# Antibody Fv variants against a Rhodoblastus response regulator receiver domain

The surface covered by this antibody Fv consisted mainly of a helix near the target's C-terminus, its flanking loops and an adjacent patch near the N-terminus. The target was a response regulator receiver domain-containing protein from Rhodoblastus.

Target sequence: MSAICIIDDDCLIRLGIEMVLEDAGFRVRTFSSAAEFLQTGDFSDIDCILTDVEMPGGVTGLDLLAEMGGAAPACPIVVMTGKGEGSFRRAALALGARGYLEKPVPAPRLVAAVSDALRPAAPILAAE

Starting Fv: VH: QITLKESGPTLVKPTQTLTLTCTFSGFSHDGPGPDSSWIRQPPGKALEWLASIYFGDHKDYNPSLKSRLTVTKDTSKNQVVLTMTNMDPVDTATYYCARILYAILDYWGQGTLVTVSS VL: DIQMTQSPSSLSTSVGDRVTITCRASQDIDDYLAWYQQKPGKAPKLLIYDADNLQSGVASRFSGSGSGTDFTFTISSLQPEDVATYFCQQYNSFPLTFGQGTKLEIK

This is the structural model for those sequences.
Amino acid sequence: MSAICIIDDDCLIRLGIEMVLEDAGFRVRTFSSAAEFLQTGDFSDIDCILTDVEMPGGVTGLDLLAEMGGAAPACPIVVMTGKGEGSFRRAALALGARGYLEKPVPAPRLVAAVSDALRPAAPILAAE
Amino acid sequence: QITLKESGPTLVKPTQTLTLTCTFSGFSHDGPGPDSSWIRQPPGKALEWLASIYFGDHKDYNPSLKSRLTVTKDTSKNQVVLTMTNMDPVDTATYYCARILYAILDYWGQGTLVTVSS
Amino acid sequence: DIQMTQSPSSLSTSVGDRVTITCRASQDIDDYLAWYQQKPGKAPKLLIYDADNLQSGVASRFSGSGSGTDFTFTISSLQPEDVATYFCQQYNSFPLTFGQGTKLEIK
Repeated sequence: MSAICIIDDDCLIRLGIEMVLEDAGFRVRTFSSAAEFLQTGDFSDIDCILTDVEMPGGVTGLDLLAEMGGAAPACPIVVMTGKGEGSFRRAALALGARGYLEKPVPAPRLVAAVSDALRPAAPILAAE
Repeated sequence: QITLKESGPTLVKPTQTLTLTCTFSGFSHDGPGPDSSWIRQPPGKALEWLASIYFGDHKDYNPSLKSRLTVTKDTSKNQVVLTMTNMDPVDTATYYCARILYAILDYWGQGTLVTVSS
Repeated sequence: DIQMTQSPSSLSTSVGDRVTITCRASQDIDDYLAWYQQKPGKAPKLLIYDADNLQSGVASRFSGSGSGTDFTFTISSLQPEDVATYFCQQYNSFPLTFGQGTKLEIK
């Protein structure tokens, strides 16, 4: 059972994504900020991170991606943005994001994107 | 290039359990195989999505049929197996497997017609 | 469940004609809609995804448009090999649902 970490400052978004992923058989952990996530110190039980780009508290999803995205073994990171924030896509992919999603993310696409990110060399359709 | 092919019985009696296999090829040996979905089409009717199975054995089922469906993956055989219990004549359809990528069904098998009759 | 309604249910027209098929969703699906072609006796083939993106390897005479609830699929100049059933699929919500299809024939 793959474990997904959700990082988003909006509690309704976190709850909605958690419900979708749990229905698909994922185990889910949630955080309200990238700073809170980074303070945990133990990521060994996390298989994929799904993070918002813009969050209060000074650490963005792109900052998190830069911090963790190049490590070996790398934890795959899928990035979410709000509507009209498409300019972050190129930066996220350059930093090694395994997927890029625009909120609100439809449930079928959310499940597919997370599953694709877990693959060793999975192609990313939405990243085009 | 990924290819998919459905196999299984073409005739099933009411109340029996249908088991269909989707075999995929066109990828590196011992790879995890594609994420896939099962879809059916009753004669003259719209396609109906049944289930999807993803990397790591994560699954989604059509809620209207969930109690009758099980989808499993056998990576050693490059196969996905659909099981559907308590078959009825209304379940007569062509059954397809397809690759699902970001919720889009971009490669389909040829389909296999399953007839449910006494 | 989101119902997808296509029109017309069938269409007969001439080579070279412009063909238009519509698909209506029972609720807003943004642009999360795909179009498929199924030739007689063959597997379905993806043509268009996210309402207006042409799949790789698909002829440029095929196109899609729309968002929200109303979507249009167009063949700019019908060719003999385009005899098929065309259907839409939404992926805004589970369960994934399909239109009933439009059977296209040549006079």

All structures and binding changes were computed by a structure prediction model, and none was measured. Numbering is sequential along each chain. Binder residues carry the prefix VH or VL, and target residues carry none. Each trial introduced one mutation into the template, the best design up to that point.

## The VL contacts around R109

Trial 1 made VL Y32R, replacing a CDR-L1 tyrosine that lay against P106 and R109. In the model, the mutation appeared to impair binding severely. The arginine could not be placed reliably, but losing the ring and bringing a positive charge toward R109 were both plausible causes.

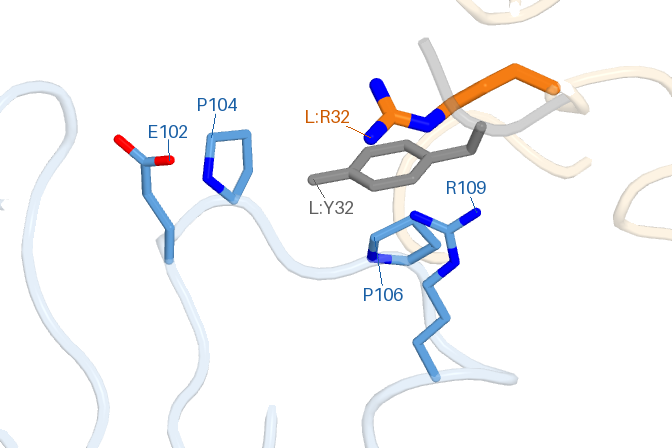
VL Y32R near E102, P104, P106 and R109, with the old side chain in gray, the new one in orange and target residues in blue. Dashes in these pictures mark polar contacts in a single prediction; some don't hold up in repeat predictions, and the text doesn't count them.

Trial 2, VL D50E, lengthened the CDR-L2 acid that formed a salt bridge with R109. Predicted binding resembled that of the template, which was retained. Glutamate preserved the bridge, suggesting that either acid could serve, although the backbone hydrogen bond from VH Y102 to R109 was lost.

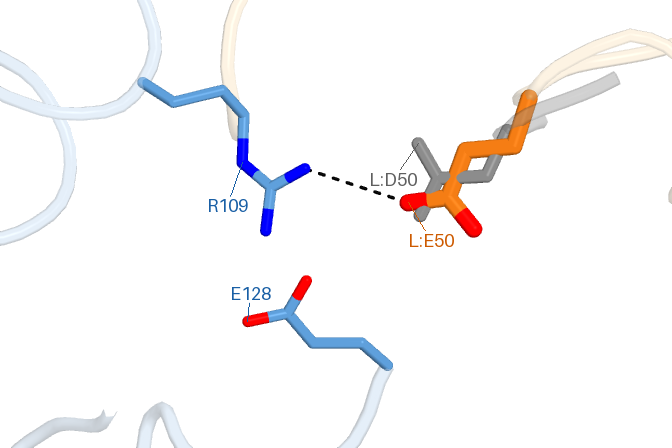
VL D50E with target residues R109 and E128.

## CDR-H2 across the N-terminal patch and the helix

In trial 3, VH H58Y replaced a histidine that contacted M1, S2 and F26 and hydrogen-bonded to S2 and the backbones of A24 and G25. The prediction was that this probably made no difference to binding, and it was not carried forward. Tyrosine hydrogen-bonded to S2, including its backbone, and rested against S2, A24, G25 and F26. One polar ring apparently substituted for another.

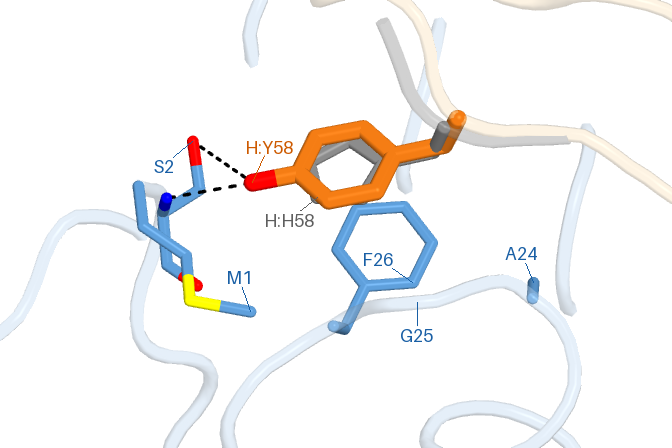
VH H58Y with target residues M1, S2, A24, G25 and F26.

Trial 4 modeled VH Y54K at a tyrosine that covered V111 and S115 on the helix. It appeared to weaken predicted binding greatly. No dependable arrangement emerged for the lysine, whose flexible, charged side chain was presumably a poor replacement for a ring beside the nonpolar V111.

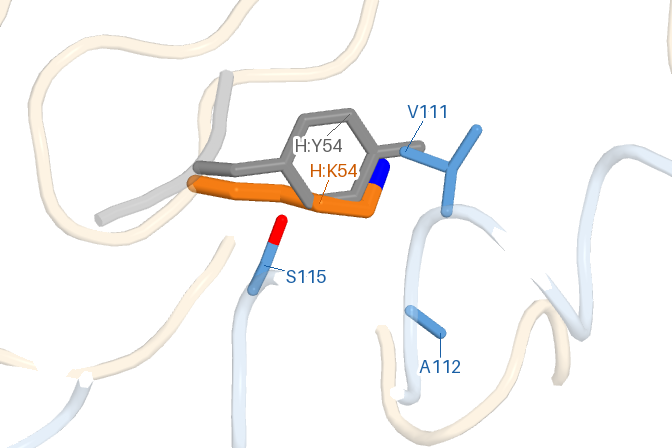
VH Y54K with target residues V111, A112 and S115.

Trial 5, VH K59M, altered a residue whose backbone hydrogen-bonded to the backbone of A24. Computed binding was similar to that of the template, so lysine stayed. Methionine made the same bond, as expected for a contact that did not involve the side chain.

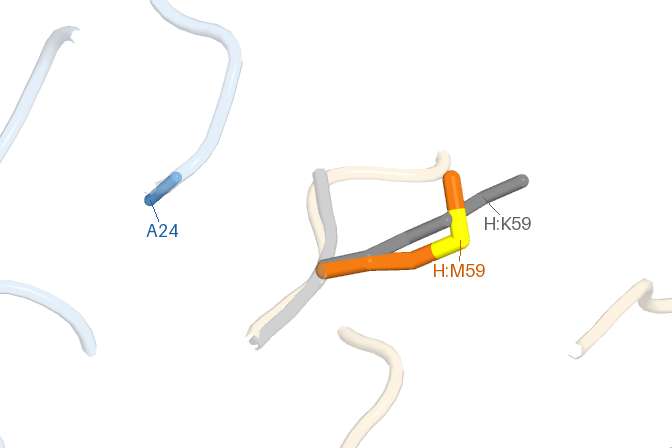
VH K59M with target residue A24.

Trial 6 returned to the tyrosine over V111 and S115 with VH Y54V. According to the model, this probably impaired binding. Valine touched S115, as VH F55 now also did, but no longer reached V111. Together with the lysine variant, this suggested that the position needed a broad ring to span both helix residues.

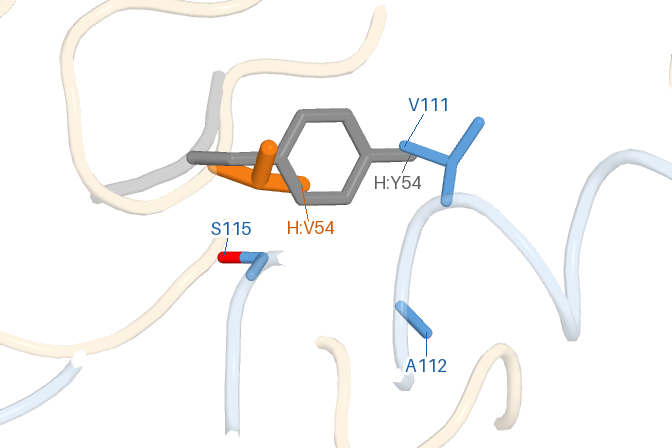
VH Y54V with target residues V111, A112 and S115.

## CDR-L3 and CDR-H1 at opposite ends of the helix

Trial 7 introduced VL F94L, replacing a CDR-L3 phenylalanine seated against A107, P108 and V111. The mutation appeared to reduce modeled binding. The placement of the leucine was uncertain, so its contacts offered no explanation, though a smaller side chain may have covered this nonpolar patch less well.

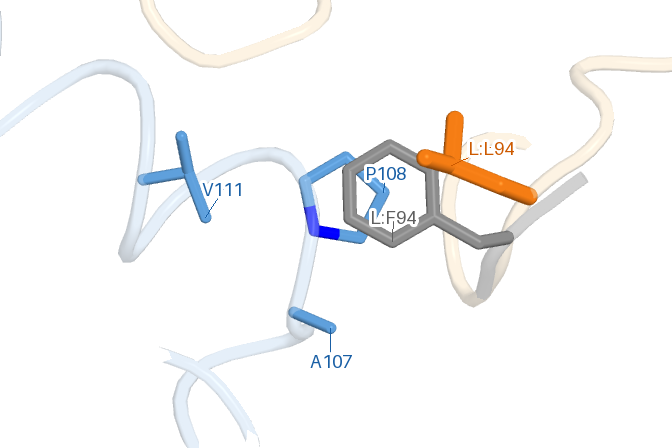
VL F94L with target residues A107, P108 and V111.

In trial 8, VL Y91I changed a tyrosine that only grazed P106, P108 and R109. The variant's predicted binding was about level with that of the template, which remained the starting Fv. Isoleucine was equally peripheral, which probably explained the tolerance. Elsewhere, VL Y32 gained a hydrogen bond to the P104 backbone, and VH H58 lost its packing against S2.

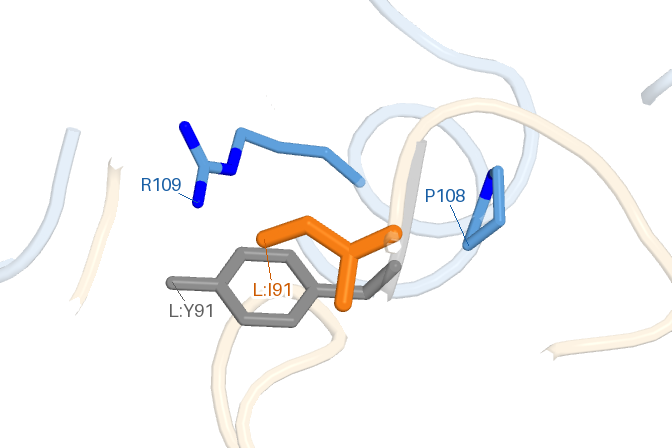
VL Y91I with target residues P108 and R109.

Trial 9, VH P32D, replaced a CDR-H1 proline in marginal contact with R119. The model indicated that this probably improved binding greatly, and the variant became the template. The aspartate made no consistent target contact, although VH D30 now lay against P120. These contacts did not readily explain so large a change. Removing proline may have let the loop settle differently, and added negative charge may have suited the vicinity of R119.

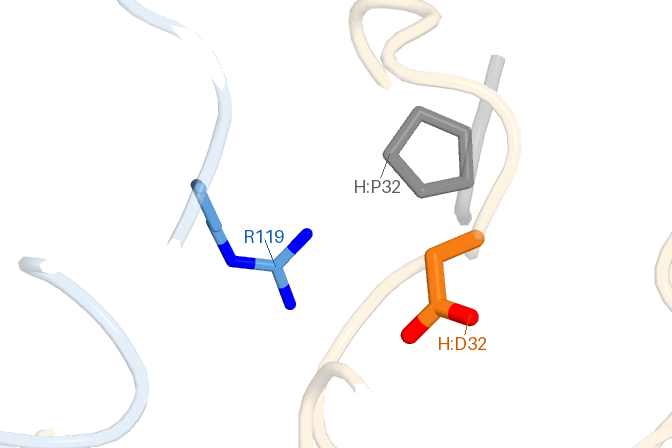
VH P32D with target residue R119.

Trial 10 made VL F94W, enlarging a ring that contacted A107 and P108 in the new template. This appeared to impair binding in the model. Tryptophan kept both contacts and reached V111, and VH Y54, VH H58 and VL Y32 gained interactions. However, VH F55 lost its backbone hydrogen bond to S115, and VH H58 lost its hydrogen bond and packing with S2. The bulkier ring may have shifted the Fv at the expense of these contacts.

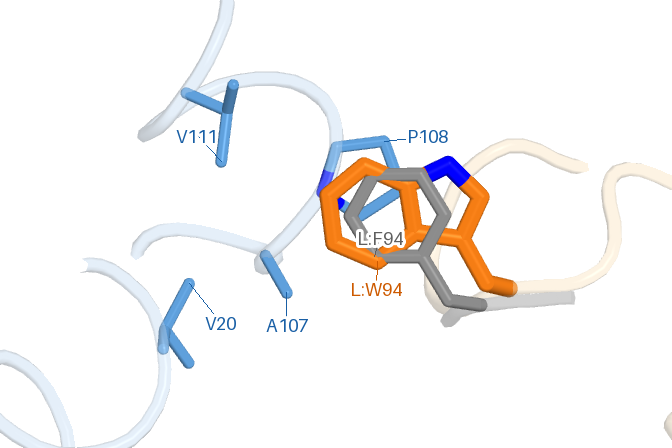
VL F94W with target residues V20, A107, P108 and V111.

Trial 11, VL F94N, put a small polar residue in place of the same ring over A107 and P108. Predicted binding trailed far behind that of the template. Asparagine scarcely reached P108, and the bond between VH F55 and S115 was again lost, despite gains by VH Y54 at A112 and VH H58 at A24. The amide was probably too short and polar for this patch.

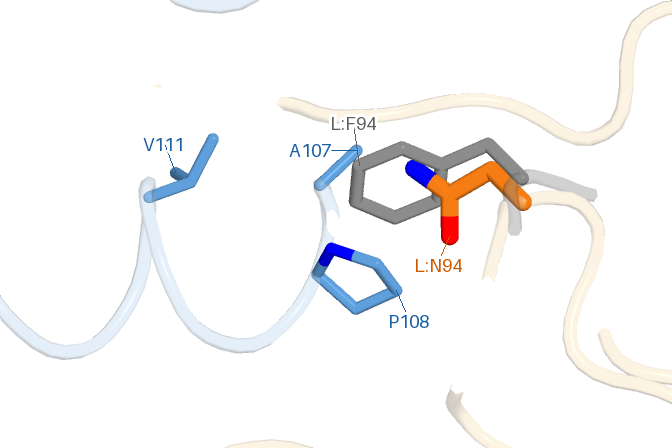
VL F94N with target residues A107, P108 and V111.

In trial 12, VL F94I exchanged the ring at A107 and P108 for a branched aliphatic side chain. By the prediction, this probably impaired binding severely. Isoleucine retained only P108, and new packing by VH Y54 on A112 and VH F55 on S115 did not compensate. The substitutions at VL F94 together implied that size and shape mattered as well as hydrophobicity.

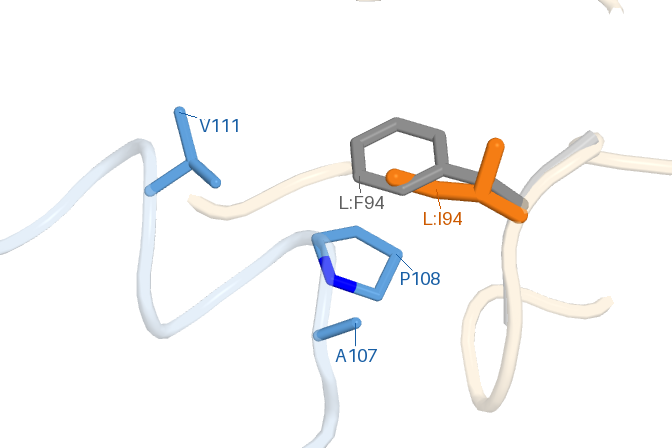
VL F94I with target residues A107, P108 and V111.

## The VH loops facing D23 and R119

Trial 13 modeled VH D60M, removing a CDR-H2 carboxylate that sat close to the similarly charged D23. It appeared to enhance predicted binding and joined VH P32D in the template. Methionine rested against D23 and A24, and VH F55 gained packing against S115. The likely benefit was the exchange of charge repulsion for a neutral contact.

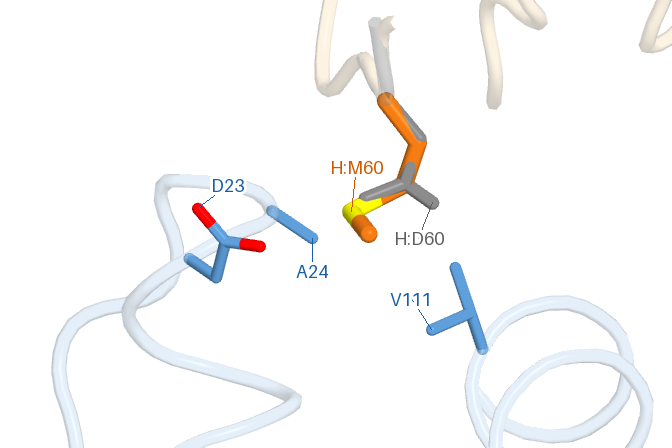
VH D60M with target residues D23, A24 and V111.

Trial 14, VH F55D, replaced a phenylalanine that lay across S115, L118, R119 and P120 and made a backbone hydrogen bond to S115. Computed binding fell below that of the template. Aspartate kept the hydrogen bond and the R119 contact and added a salt bridge to R119, but gave up the other packing. The charge pair apparently could not replace the ring's broad coverage.

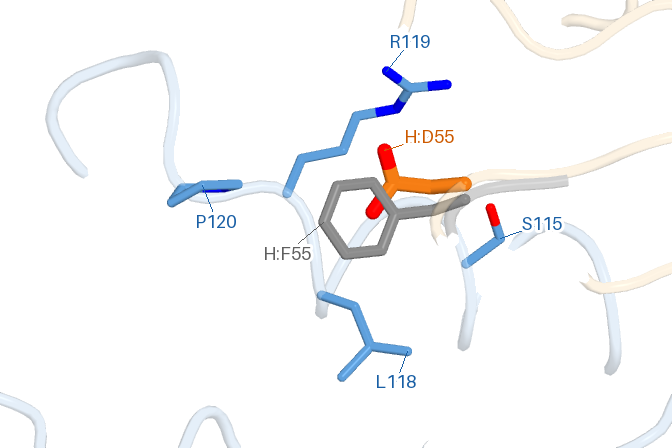
VH F55D with target residues S115, L118, R119 and P120.

Trial 15 made VH G33P at a CDR-H1 glycine whose backbone hydrogen-bonded to R119. In the model this probably improved binding, and it was carried forward. Proline kept the bond, while the neighboring VH D32 gained a backbone hydrogen bond and a salt bridge to R119. VH H58 gained contact with G25 and lost a hydrogen bond to S2. Proline may have stiffened the loop in a shape that presented VH D32 to the arginine.

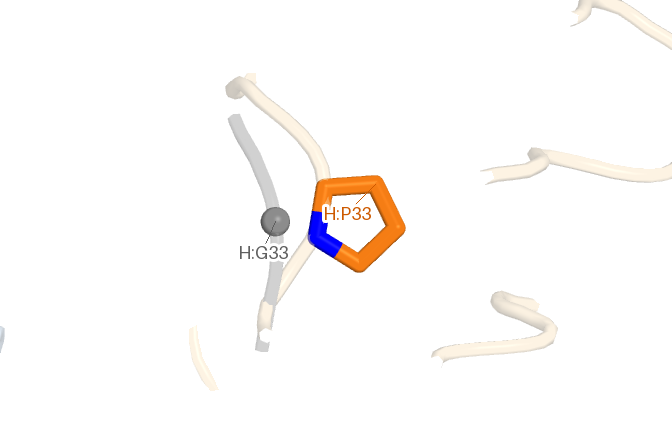
Close-up of VH G33P, with no target residue near enough to be drawn.

## The interface as a whole

The best design combined VH P32D, VH G33P and VH D60M. Its predicted binding far surpassed that of the starting Fv, and its interface was modeled with confidence.

Final Fv: VH: QITLKESGPTLVKPTQTLTLTCTFSGFSHDGDPPDSSWIRQPPGKALEWLASIYFGDHKMYNPSLKSRLTVTKDTSKNQVVLTMTNMDPVDTATYYCARILYAILDYWGQGTLVTVSS VL: DIQMTQSPSSLSTSVGDRVTITCRASQDIDDYLAWYQQKPGKAPKLLIYDADNLQSGVASRFSGSGSGTDFTFTISSLQPEDVATYFCQQYNSFPLTFGQGTKLEIK

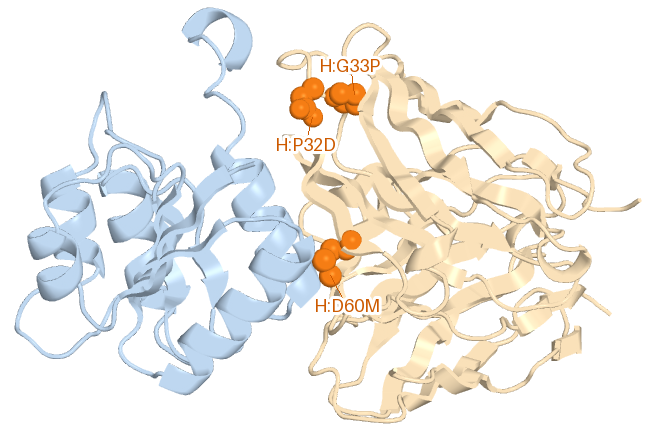
The final complex, with the target in pale blue, the Fv in pale orange and side chains that differ from the start as orange spheres.

The predictions favored aromatic side chains along the target helix and its ends: VL Y32 against P106 and R109, VL F94 against A107 and P108, VH Y54 across V111, A112 and S115, and VH F55 over S115 and L118 to P120. Every replacement tried at these positions, whether charged, smaller or larger, lowered predicted binding.

Around these rings, the model favored complementary charge. R119 was best met by an acidic CDR-H1, in which VH D30, VH D32 and VH D35 formed salt bridges, with proline preferred at VH position 33 but not at VH position 32. R109 accepted either acid at VL position 50, whereas beside D23 a neutral methionine was preferred to aspartate at VH position 60. VH positions 58 and 59 and VL position 91 tolerated the single alternative tried at each. The changes to avoid, according to the predictions, were placing like charges near D23 or R109 and giving up any of the four main aromatic contacts, even in return for a salt bridge.